# Designing a minibinder for HU-beta

The target is DNA-binding protein HU-beta from unclassified Lachnospiraceae.

Target sequence: MDTVNKKEFAYKIAEKGGFYKKDAVKMTELFWETLLDYLSEGKKVNFYGTGHFELKTVKEKEARNPKTGEACIVPEHKKVKFYSSETLTEKIENE

Starting binder: MEEFFRYVERQIRGMEPDDARFLSRMLNLARDMYRRQMDDLRAIIAAGGPGAERARREQEQRIRRQENWFIEFFNMMIRTFQ

A model of the two together, with the target as the first chain:
């Protein structure tokens, strides 16, 4: 599976938006910093026509160490989840 | 673009403080980036010489792409924070 890292994403923004590469990096970093700040405050971050991000609590669960096979407990923790809007999903599927 | 940046400033004044702070920072970056690209265009025109016409056209195209991108971005953010 091919992945795009943050630098590659920013460089694509630079190409699409006529930015100098260093400017696109600054813009990308500010966006993600702000998103993380809102989420750490417990806020949902909604982007019109796209979807929203929120911090979800994942309950404690039992798992196995894949190297040892030993059972272990993954304690309750938080994860960032993205929930796409119906509009975004339809746009992607119809393209 | 100056008229559009002033429009964005007016919209920011009506936002919640955290949203206003984020968009103000983004707008300040946008103004600085746009100013530098325009300064670079002026430098190309002033230097002249071989290839200046092509360099000018390429820089103008870059600026137009940036203008379109900022318009789309800030309008989306304004809708988001309303």
């Amino acid at each position: 599976m091919d992945t795009v890292n943050k630098k590659e994403f920013a460089y694509k923004i630079a190409e699409k938006g006529g930015f100098y590469k260093k400017d696109a990096v600054k813009m990308t970093e500010l966006f993600w910093e702000t998103l993380l700040d809102y989420l750490s405050e417990g806020k949902k971050v909604n982007f019109y026509g796209t979807g929203h991000f929120e911090l979800k609590t994942v309950k404690e669960k039992e798992a196995r160490n894949p190297k040892t096979g030993e059972a272990c407990i993954v304690p309750e923790h938080k994860k960032v989840k993205f929930y796409s809007s119906e509009t975004l999903t339809e746009k992607i599927e119809n393209e | 673009m100056e008229e559009f940046f002033r429009y964005v400033e007016r919209q920011i004044r009506g936002m919640e403080p955290d949203d206003a702070r984020f968009l103000s920072r983004m707008l300040n970056l946008a103004r600085d980036m746009y100013r530098r690209q325009m300064d670079d265009l002026r430098a190309i025109i002033a230097a002249g010489g071989p290839g200046a016409e092509r360099a000018r056209r390429e820089q103008e195209q870059r600026i137009r792409r940036q203008e379109n991108w900022f318009i789309e971005f800030f309008n989306m953010m304004i809708r988001t924070f309303q």

Every structure and every verdict on binding here comes from computation, not experiment.

## The target's Gly17–Tyr20 loop and neighboring helices

Problem: Binder Arg62 lies against the target's Gly18 and Tyr20, while binder Gln66 touches Phe19 and shares a backbone hydrogen bond with Gly17. What do Arg62Tyr and Gln66His do?

Solution: Predicted binding is much weaker, and the mutant cannot be placed reliably on the target. The rings may fit this loop less well than flexible side chains. The starting binder remains the current lead.

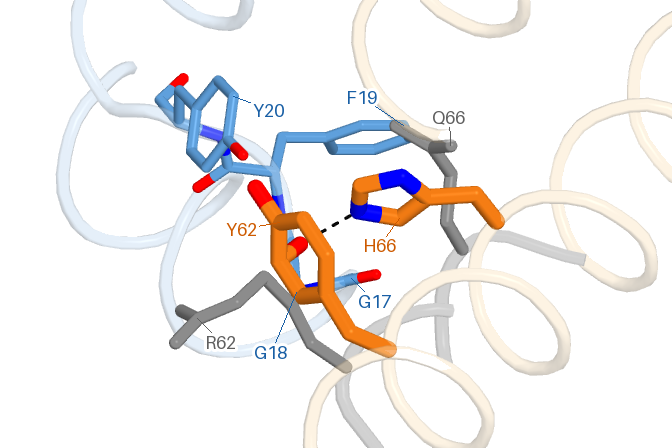
Gln66His and Arg62Tyr by target Gly17 to Tyr20, with old side chains gray, new ones orange and target residues blue. The close-ups each come from a single predicted structure, whose polar contacts are dashed; the text goes by what most predictions agree on, which may be fewer bonds.

Problem: Binder Phe22 rests on the target's Phe31 and Thr34. What happens with Phe22Asp, plus Gln66Met at the loop?

Solution: The pair is predicted to destabilize the complex. Met66 keeps glutamine's contacts. Asp22 hydrogen-bonds to target Tyr38 but leaves Phe31 and sits near the target's Asp37, where like charges may repel. Binder Asp18 also loses its hold on Tyr38 and Lys43.

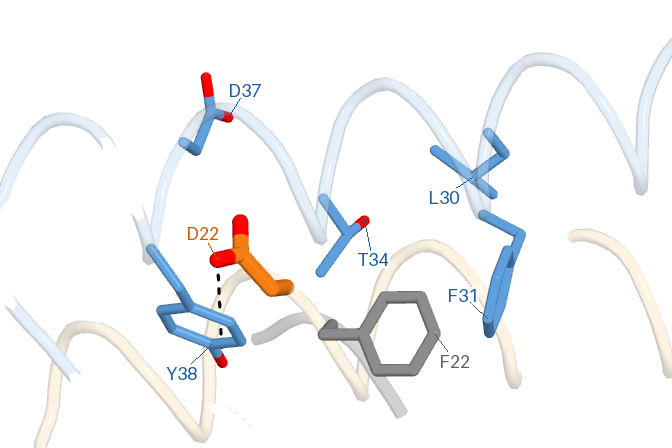
Phe22Asp with target Phe31, Thr34, Asp37 and Tyr38.

Problem: Binder Gln37 hydrogen-bonds to the target's Gly18 backbone and touches Tyr20; binder Trp69 covers Ile13, Gly17, Phe19 and Met27. How do Gln37Leu, Gln66Phe and Trp69Phe fare?

Solution: Predicted binding is weaker, with no dependable model of the complex. Leucine cannot make glutamine's side-chain hydrogen bond, and phenylalanine offers less surface than tryptophan; either might matter.

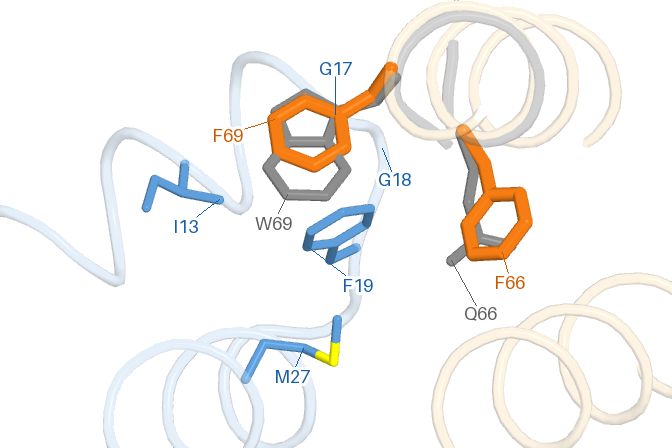
Trp69Phe and Gln66Phe near target Ile13, Gly17, Phe19 and Met27.

Problem: Binder Met33 contacts the target's Phe19, Asp23 and Met27, Arg36 forms a salt bridge with Asp23, and Met76 touches Phe47. What follows from Met33Lys, Arg36Lys and Met76Phe?

Solution: The mutant is predicted to destabilize the complex severely, and its position is uncertain. One suspect is Lys33, which would bring a charge to a largely nonpolar patch.

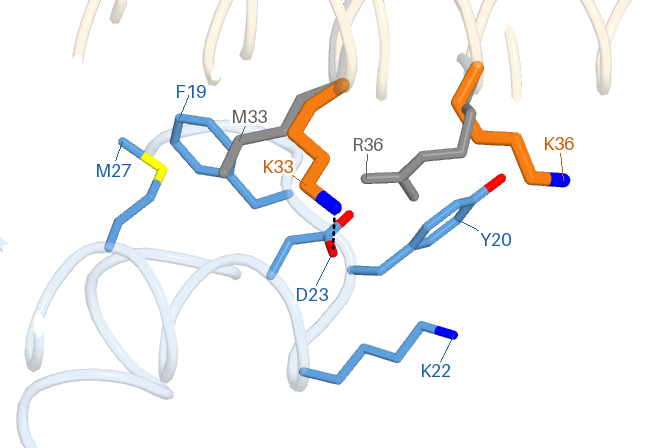
Met33Lys and Arg36Lys beside target Phe19, Asp23 and Met27.

Problem: Binder Asp18 packs against and hydrogen-bonds with target Tyr38, and pairs with Lys43 close to the like-charged Glu41. What about Asp18Glu, with Gln66Met and Trp69Phe at the loop?

Solution: Binding is predicted to be weaker. All three new residues keep their predecessors' partners, though binder Met76 leaves target Phe47. The contacts offer little explanation.

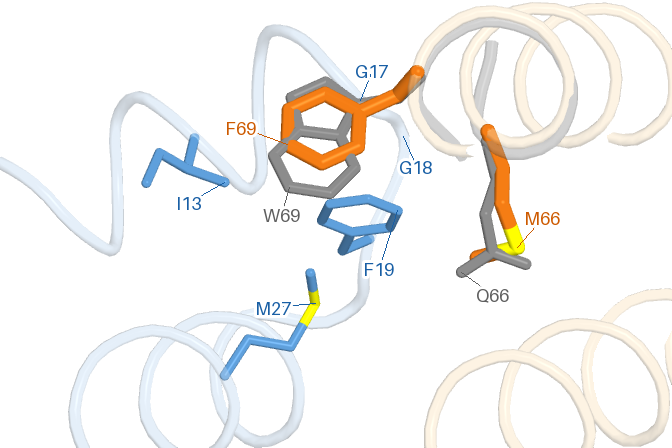
Trp69Phe and Gln66Met against target Ile13, Gly17, Phe19 and Met27.

Problem: Binder Gln37, Arg62 and Trp69 surround the target's Gly17–Tyr20 loop. How does it respond to Gln37Phe, Arg62Ile and Trp69Ile?

Solution: Predicted binding is far weaker, and no trustworthy arrangement emerges. Removing two polar side chains and a broad ring together probably spoils the fit around the loop.

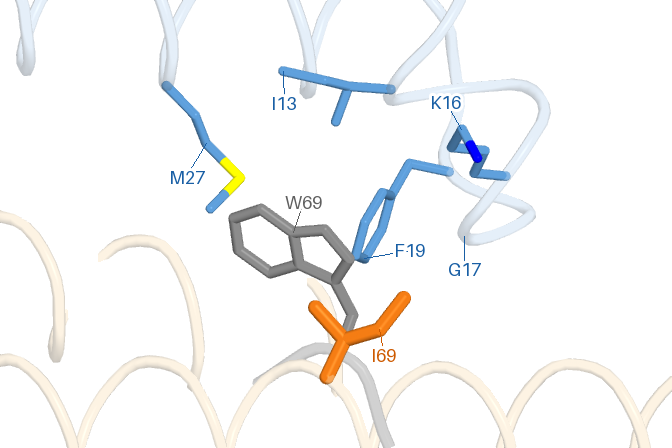
Trp69Ile near target Ile13, Gly17, Phe19 and Met27.

Problem: Binder Asp18 meets target Tyr38 and Lys43, and Gln66 meets Gly17 and Phe19. What if Asp18Glu accompanies Gln66Phe?

Solution: This combination is predicted to destabilize the complex. Glu18 keeps the salt bridge but loses the backbone hydrogen bond to Tyr38. Phe66 adds contact with target Gly18, while binder Trp69 leaves Ile13 and Phe70 leaves Phe19, suggesting that the new ring displaces its neighbors.

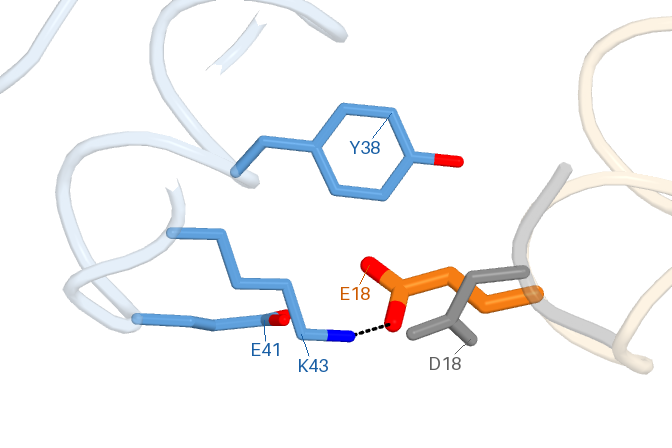
Asp18Glu with target Tyr38, Glu41 and Lys43.

## The target's Leu30–Tyr38 face and Phe47 strand

Problem: Binder Phe22 covers target Phe31 and Thr34, and binder Phe70 touches Phe19. What is the effect of Phe22Ile and Phe70Met?

Solution: Predicted binding is weaker, and the docking is unreliable. Both replacements remain hydrophobic, so shape may matter, but neither can be blamed alone.

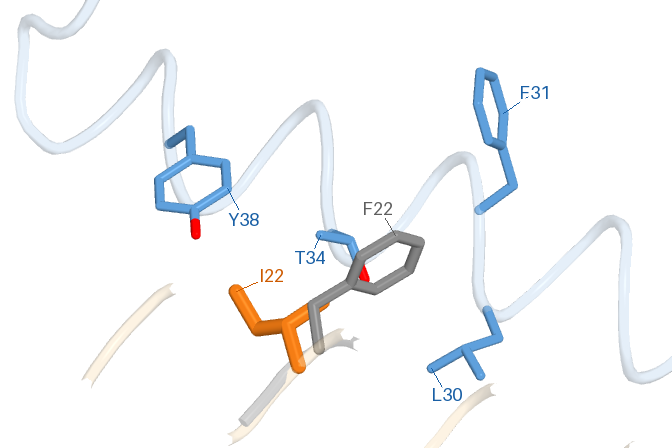
Phe22Ile near target Phe31, Thr34 and Tyr38.

Problem: Binder Leu29 only grazes target Leu30. Binder Thr80 rests on Phe47 and hydrogen-bonds to the Tyr48 backbone. How do Leu29Val and Thr80Val compare?

Solution: They are predicted to destabilize the complex, whose geometry becomes uncertain. Valine resembles threonine in shape but lacks its hydroxyl, so a lost hydrogen bond is plausible.

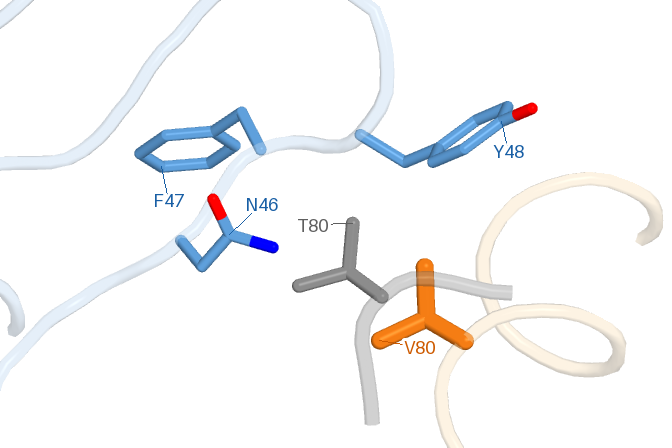
Thr80Val beside target Asn46, Phe47 and Tyr48.

Problem: Binder Phe22 contacts target Phe31 and Thr34, Arg36 pairs with Asp23, and Gln59 brushes Tyr20. What comes of Phe22Tyr, Arg36Asn and Gln59Lys?

Solution: Weaker binding is predicted. Tyr22 trades Phe31 for Leu30, and Asn36 finds no lasting partner. Lys59 hydrogen-bonds to Tyr20 and binder Arg62 to the loop backbone, but these gains may not repay the lost salt bridge and binder Thr80's lost contact with Phe47.

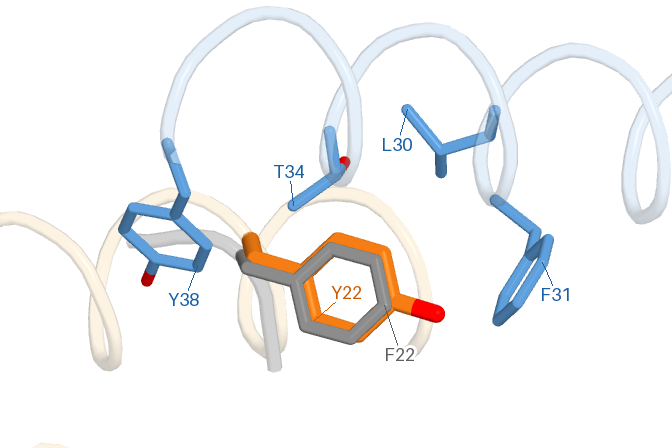
Phe22Tyr with target Leu30, Phe31 and Thr34.

Problem: Binder Asp18 sits between the target's Glu41 and Lys43, and Phe22 lies on Phe31 and Thr34. What do Asp18Lys and Phe22Asp bring?

Solution: Predicted binding is weaker. Lys18 only skims Tyr38 and Glu41, and Asp22 exchanges its packing for a hydrogen bond to Tyr38. Binder Arg25 gains a salt bridge with target Glu33, but losing the Lys43 pairing and several nonpolar contacts probably outweighs it.

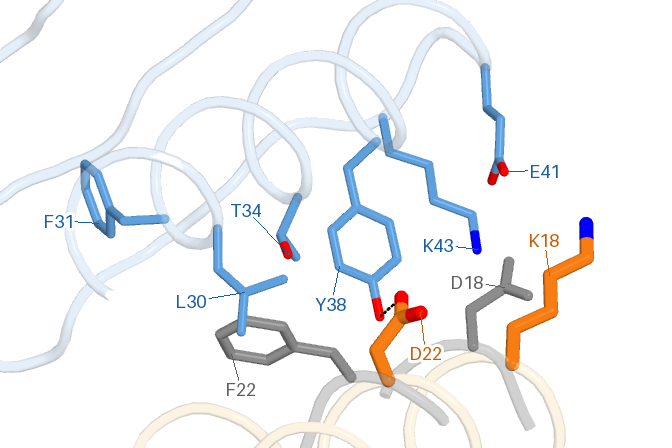
Asp18Lys and Phe22Asp near target Phe31, Tyr38, Glu41 and Lys43.

Problem: Binder Phe22 touches target Phe31 and Thr34, while Met76 touches Phe47. How does moving the aromatic ring, through Phe22Leu and Met76Phe, work out?

Solution: The exchange is predicted to destabilize the complex. With no reliable placement, the cause stays unclear.

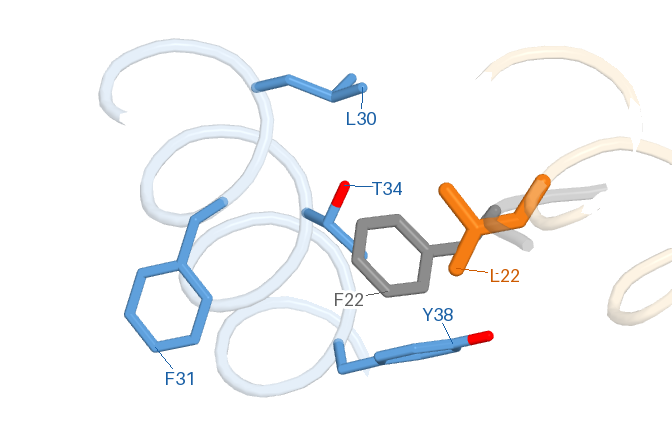
Phe22Leu near target Leu30, Phe31 and Thr34.

Problem: Binder Arg25 and Met26 both lean on target Leu30, and Met26 also reaches Met27. What happens with Arg25Met and Met26Leu?

Solution: Predicted binding comes out weaker. Met25 stays on Leu30, but Leu26 hardly reaches it, and binder Asp19 loses its hydrogen bonds to Tyr38. Branched leucine may follow this surface less well than methionine.

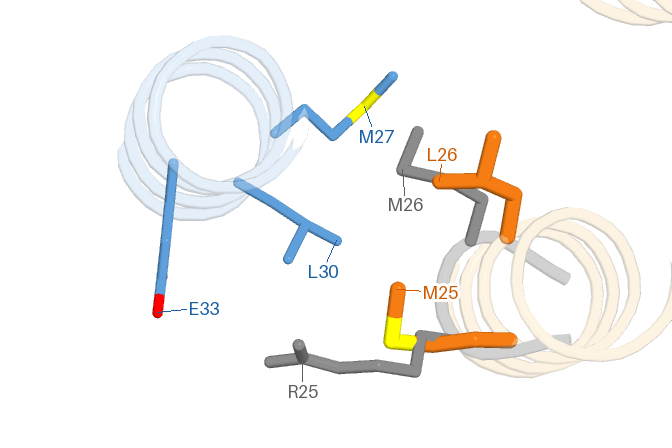
Met26Leu and Arg25Met by target Met27, Leu30 and Glu33.

Problem: Binder Arg79 lies on target Tyr48, whose backbone hydrogen-bonds to binder Thr80, itself resting on Phe47. What do Arg79Leu and Thr80Ser do?

Solution: They are predicted to stabilize the complex, and this mutant becomes the current lead. Leu79 packs against Tyr48. Ser80 keeps threonine's contacts and adds a hydrogen bond to the target's Asn46 backbone. A small hydroxyl-bearing residue and a nonpolar neighbor seem to suit this strand, though their contributions cannot be separated.

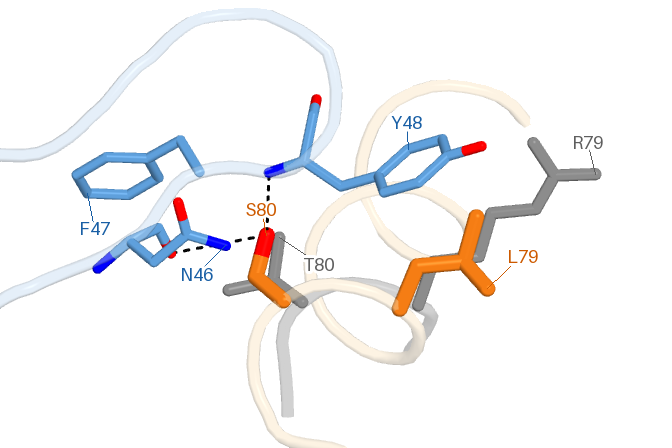
Thr80Ser and Arg79Leu with target Asn46, Phe47 and Tyr48.

## The target's Phe19, Tyr38 and Phe47 patches

Problem: In the current lead, Arg36 pairs with target Asp23, Gln66 contacts Gly17 and Phe19, and Phe70 also touches Phe19. How do Arg36Lys, Gln66Leu and Phe70Met fare?

Solution: Predicted binding is weaker. Leu66 preserves its contacts, but Lys36 leaves Asp23 for Tyr20, Met70 has no steady partner, and binder Ser80 loses its bond to Asn46. Keeping a positive charge apparently does not guarantee the salt bridge.

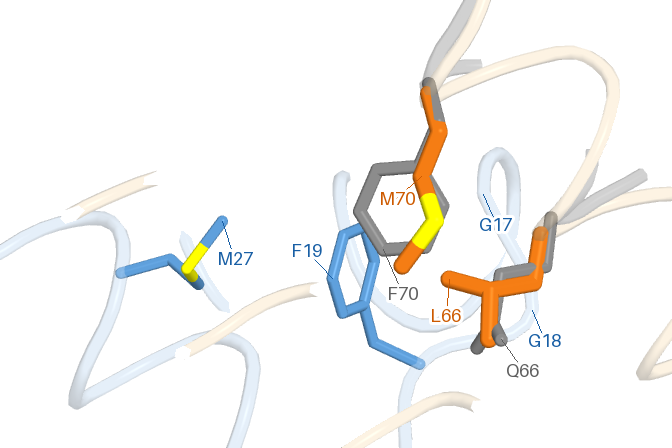
Gln66Leu and Phe70Met near target Gly17, Phe19 and Met27.

Problem: Binder Asp18 pairs with target Lys43, Met26 touches Met27 and Leu30, and Met77 touches Phe47. What follows from Asp18Lys, Met26Trp and Met77Glu?

Solution: They are predicted to destabilize the complex greatly, leaving no credible docking. Charge reversal beside Lys43, extra bulk at Leu30 and an acid against Phe47 could each contribute.

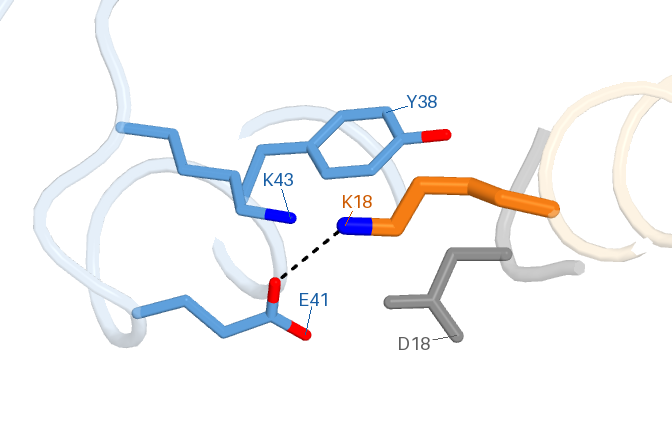
Asp18Lys near target Tyr38, Glu41 and Lys43.

Problem: Binder Asp18 and Asp19 both hydrogen-bond to target Tyr38, Asp18 also pairs with Lys43, and Met77 rests on Phe47. What about Asp18Glu, Asp19Asn and Met77Leu?

Solution: Predicted binding is stronger, and all three join the current lead. Glu18 retains the salt bridge and Asn19 hydrogen-bonds to Tyr38, although the backbone bonds to Tyr38 disappear. Leu77 makes no steady contact, but binder Phe81 now reaches target Val45 and Phe47. That packing, or less negative charge near Glu41, may explain the gain. Asp18Glu also appeared in two mutants with weaker predicted binding, so it earns no individual credit.

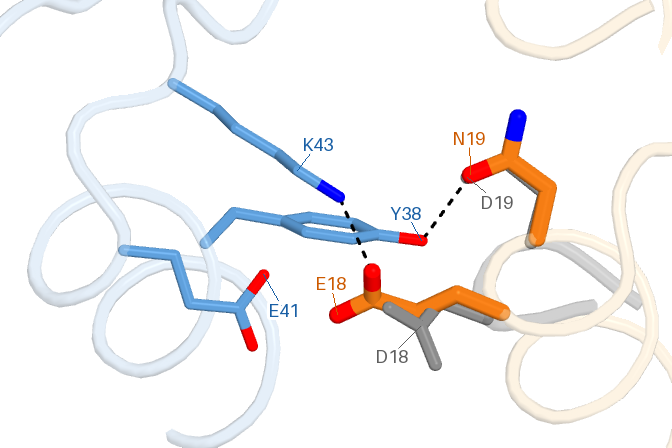
Asp18Glu and Asp19Asn with target Tyr38, Glu41 and Lys43.

Problem: Binder Phe22 still lies on target Phe31 and Thr34, and Met76 on Phe47. What is the effect of Phe22Ser and Met76Trp?

Solution: The pair is predicted to stabilize the complex and is carried into the current lead. Ser22 touches and hydrogen-bonds to Tyr38. Trp76 spans Phe31, Phe47 and Tyr48 and hydrogen-bonds to the Tyr48 backbone. Binder Arg25 also pairs with target Glu33, while Gln66 leaves Phe19. Tryptophan may take over the coverage of Phe31, which could explain why losing Phe22 is tolerated here, though neither replacement is tested alone.

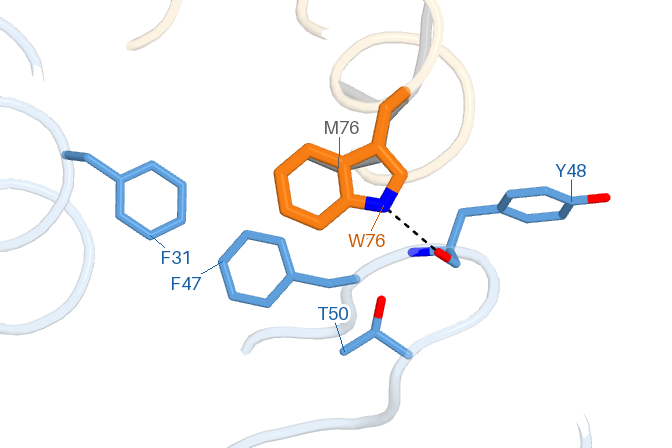
Met76Trp with target Phe31, Phe47, Tyr48 and Thr50.

Problem: Binder Glu18 pairs with target Lys43 near Glu41, Gln66 bonds to the Gly17 backbone, and Leu79 rests on Tyr48. How do Glu18Arg, Gln66Glu and Leu79Asn compare?

Solution: Predicted binding is weaker. Arg18 pairs with Glu41 but now faces Lys43, probably swapping one repulsion for another. Glu66 keeps the backbone bond and touches Phe19, and Asn79 stays on Tyr48. Lost hydrogen bonds from binder Gln59 to Tyr20 and Arg65 to the Glu15 backbone may contribute.

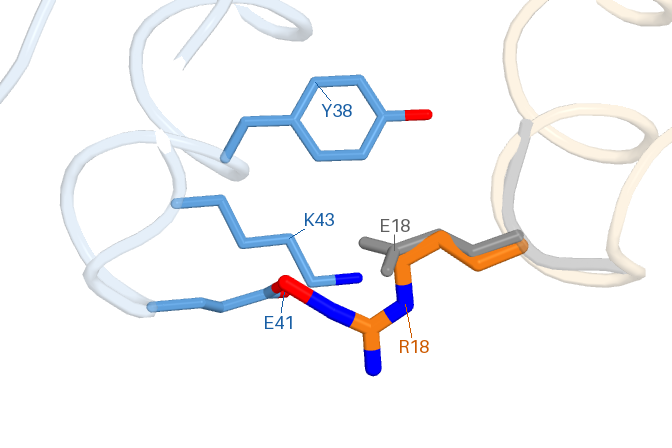
Glu18Arg with target Tyr38, Glu41 and Lys43.

## The whole interface

The best design carries Asp18Glu, Asp19Asn, Phe22Ser, Met76Trp, Met77Leu, Arg79Leu and Thr80Ser. Its predicted binding is far stronger than the starting binder's, and its interface is modelled with confidence.

Final binder: MEEFFRYVERQIRGMEPENARSLSRMLNLARDMYRRQMDDLRAIIAAGGPGAERARREQEQRIRRQENWFIEFFNWLILSFQ

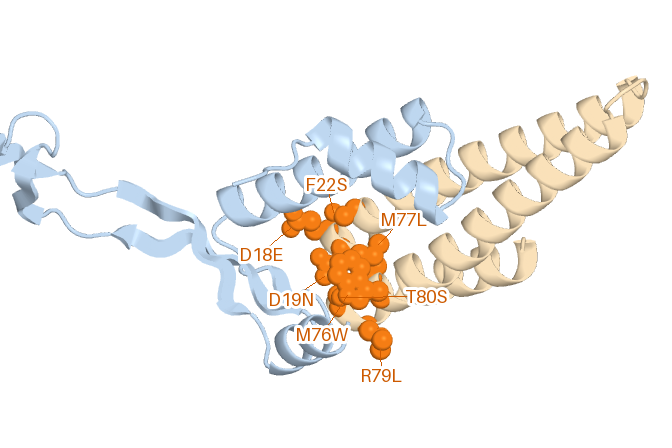
The final complex, with the target pale blue, the binder pale orange and side chains that differ from the start as orange spheres.

Because replacements always come in groups, preferences at single positions are inferences. Around the target's Phe31, Phe47 and Tyr48, the predictions favor broad nonpolar coverage from binder Phe73, Trp76, Leu79 and Phe81, with Trp76 and Ser80 hydrogen-bonding to the backbone. At target Tyr38 and Lys43, they favor an acid at binder position 18 and neutral hydrogen-bonding residues at 19 and 22, the latter alongside Trp76. Binder Arg25 and flexible Met26 cover target Leu30, with Arg25 also reaching Glu33.

Around the target's Gly17–Tyr20 loop, the predictions favor the original binder residues: aromatic Trp69 and Phe70, nonpolar Met33, long polar Gln37, Arg62 and Gln66, and Arg36 for the salt bridge to Asp23. They argue against a positive charge at binder position 18, new charges at 33 or 77, smaller side chains at 69 or 70, and removing the hydroxyl at 80.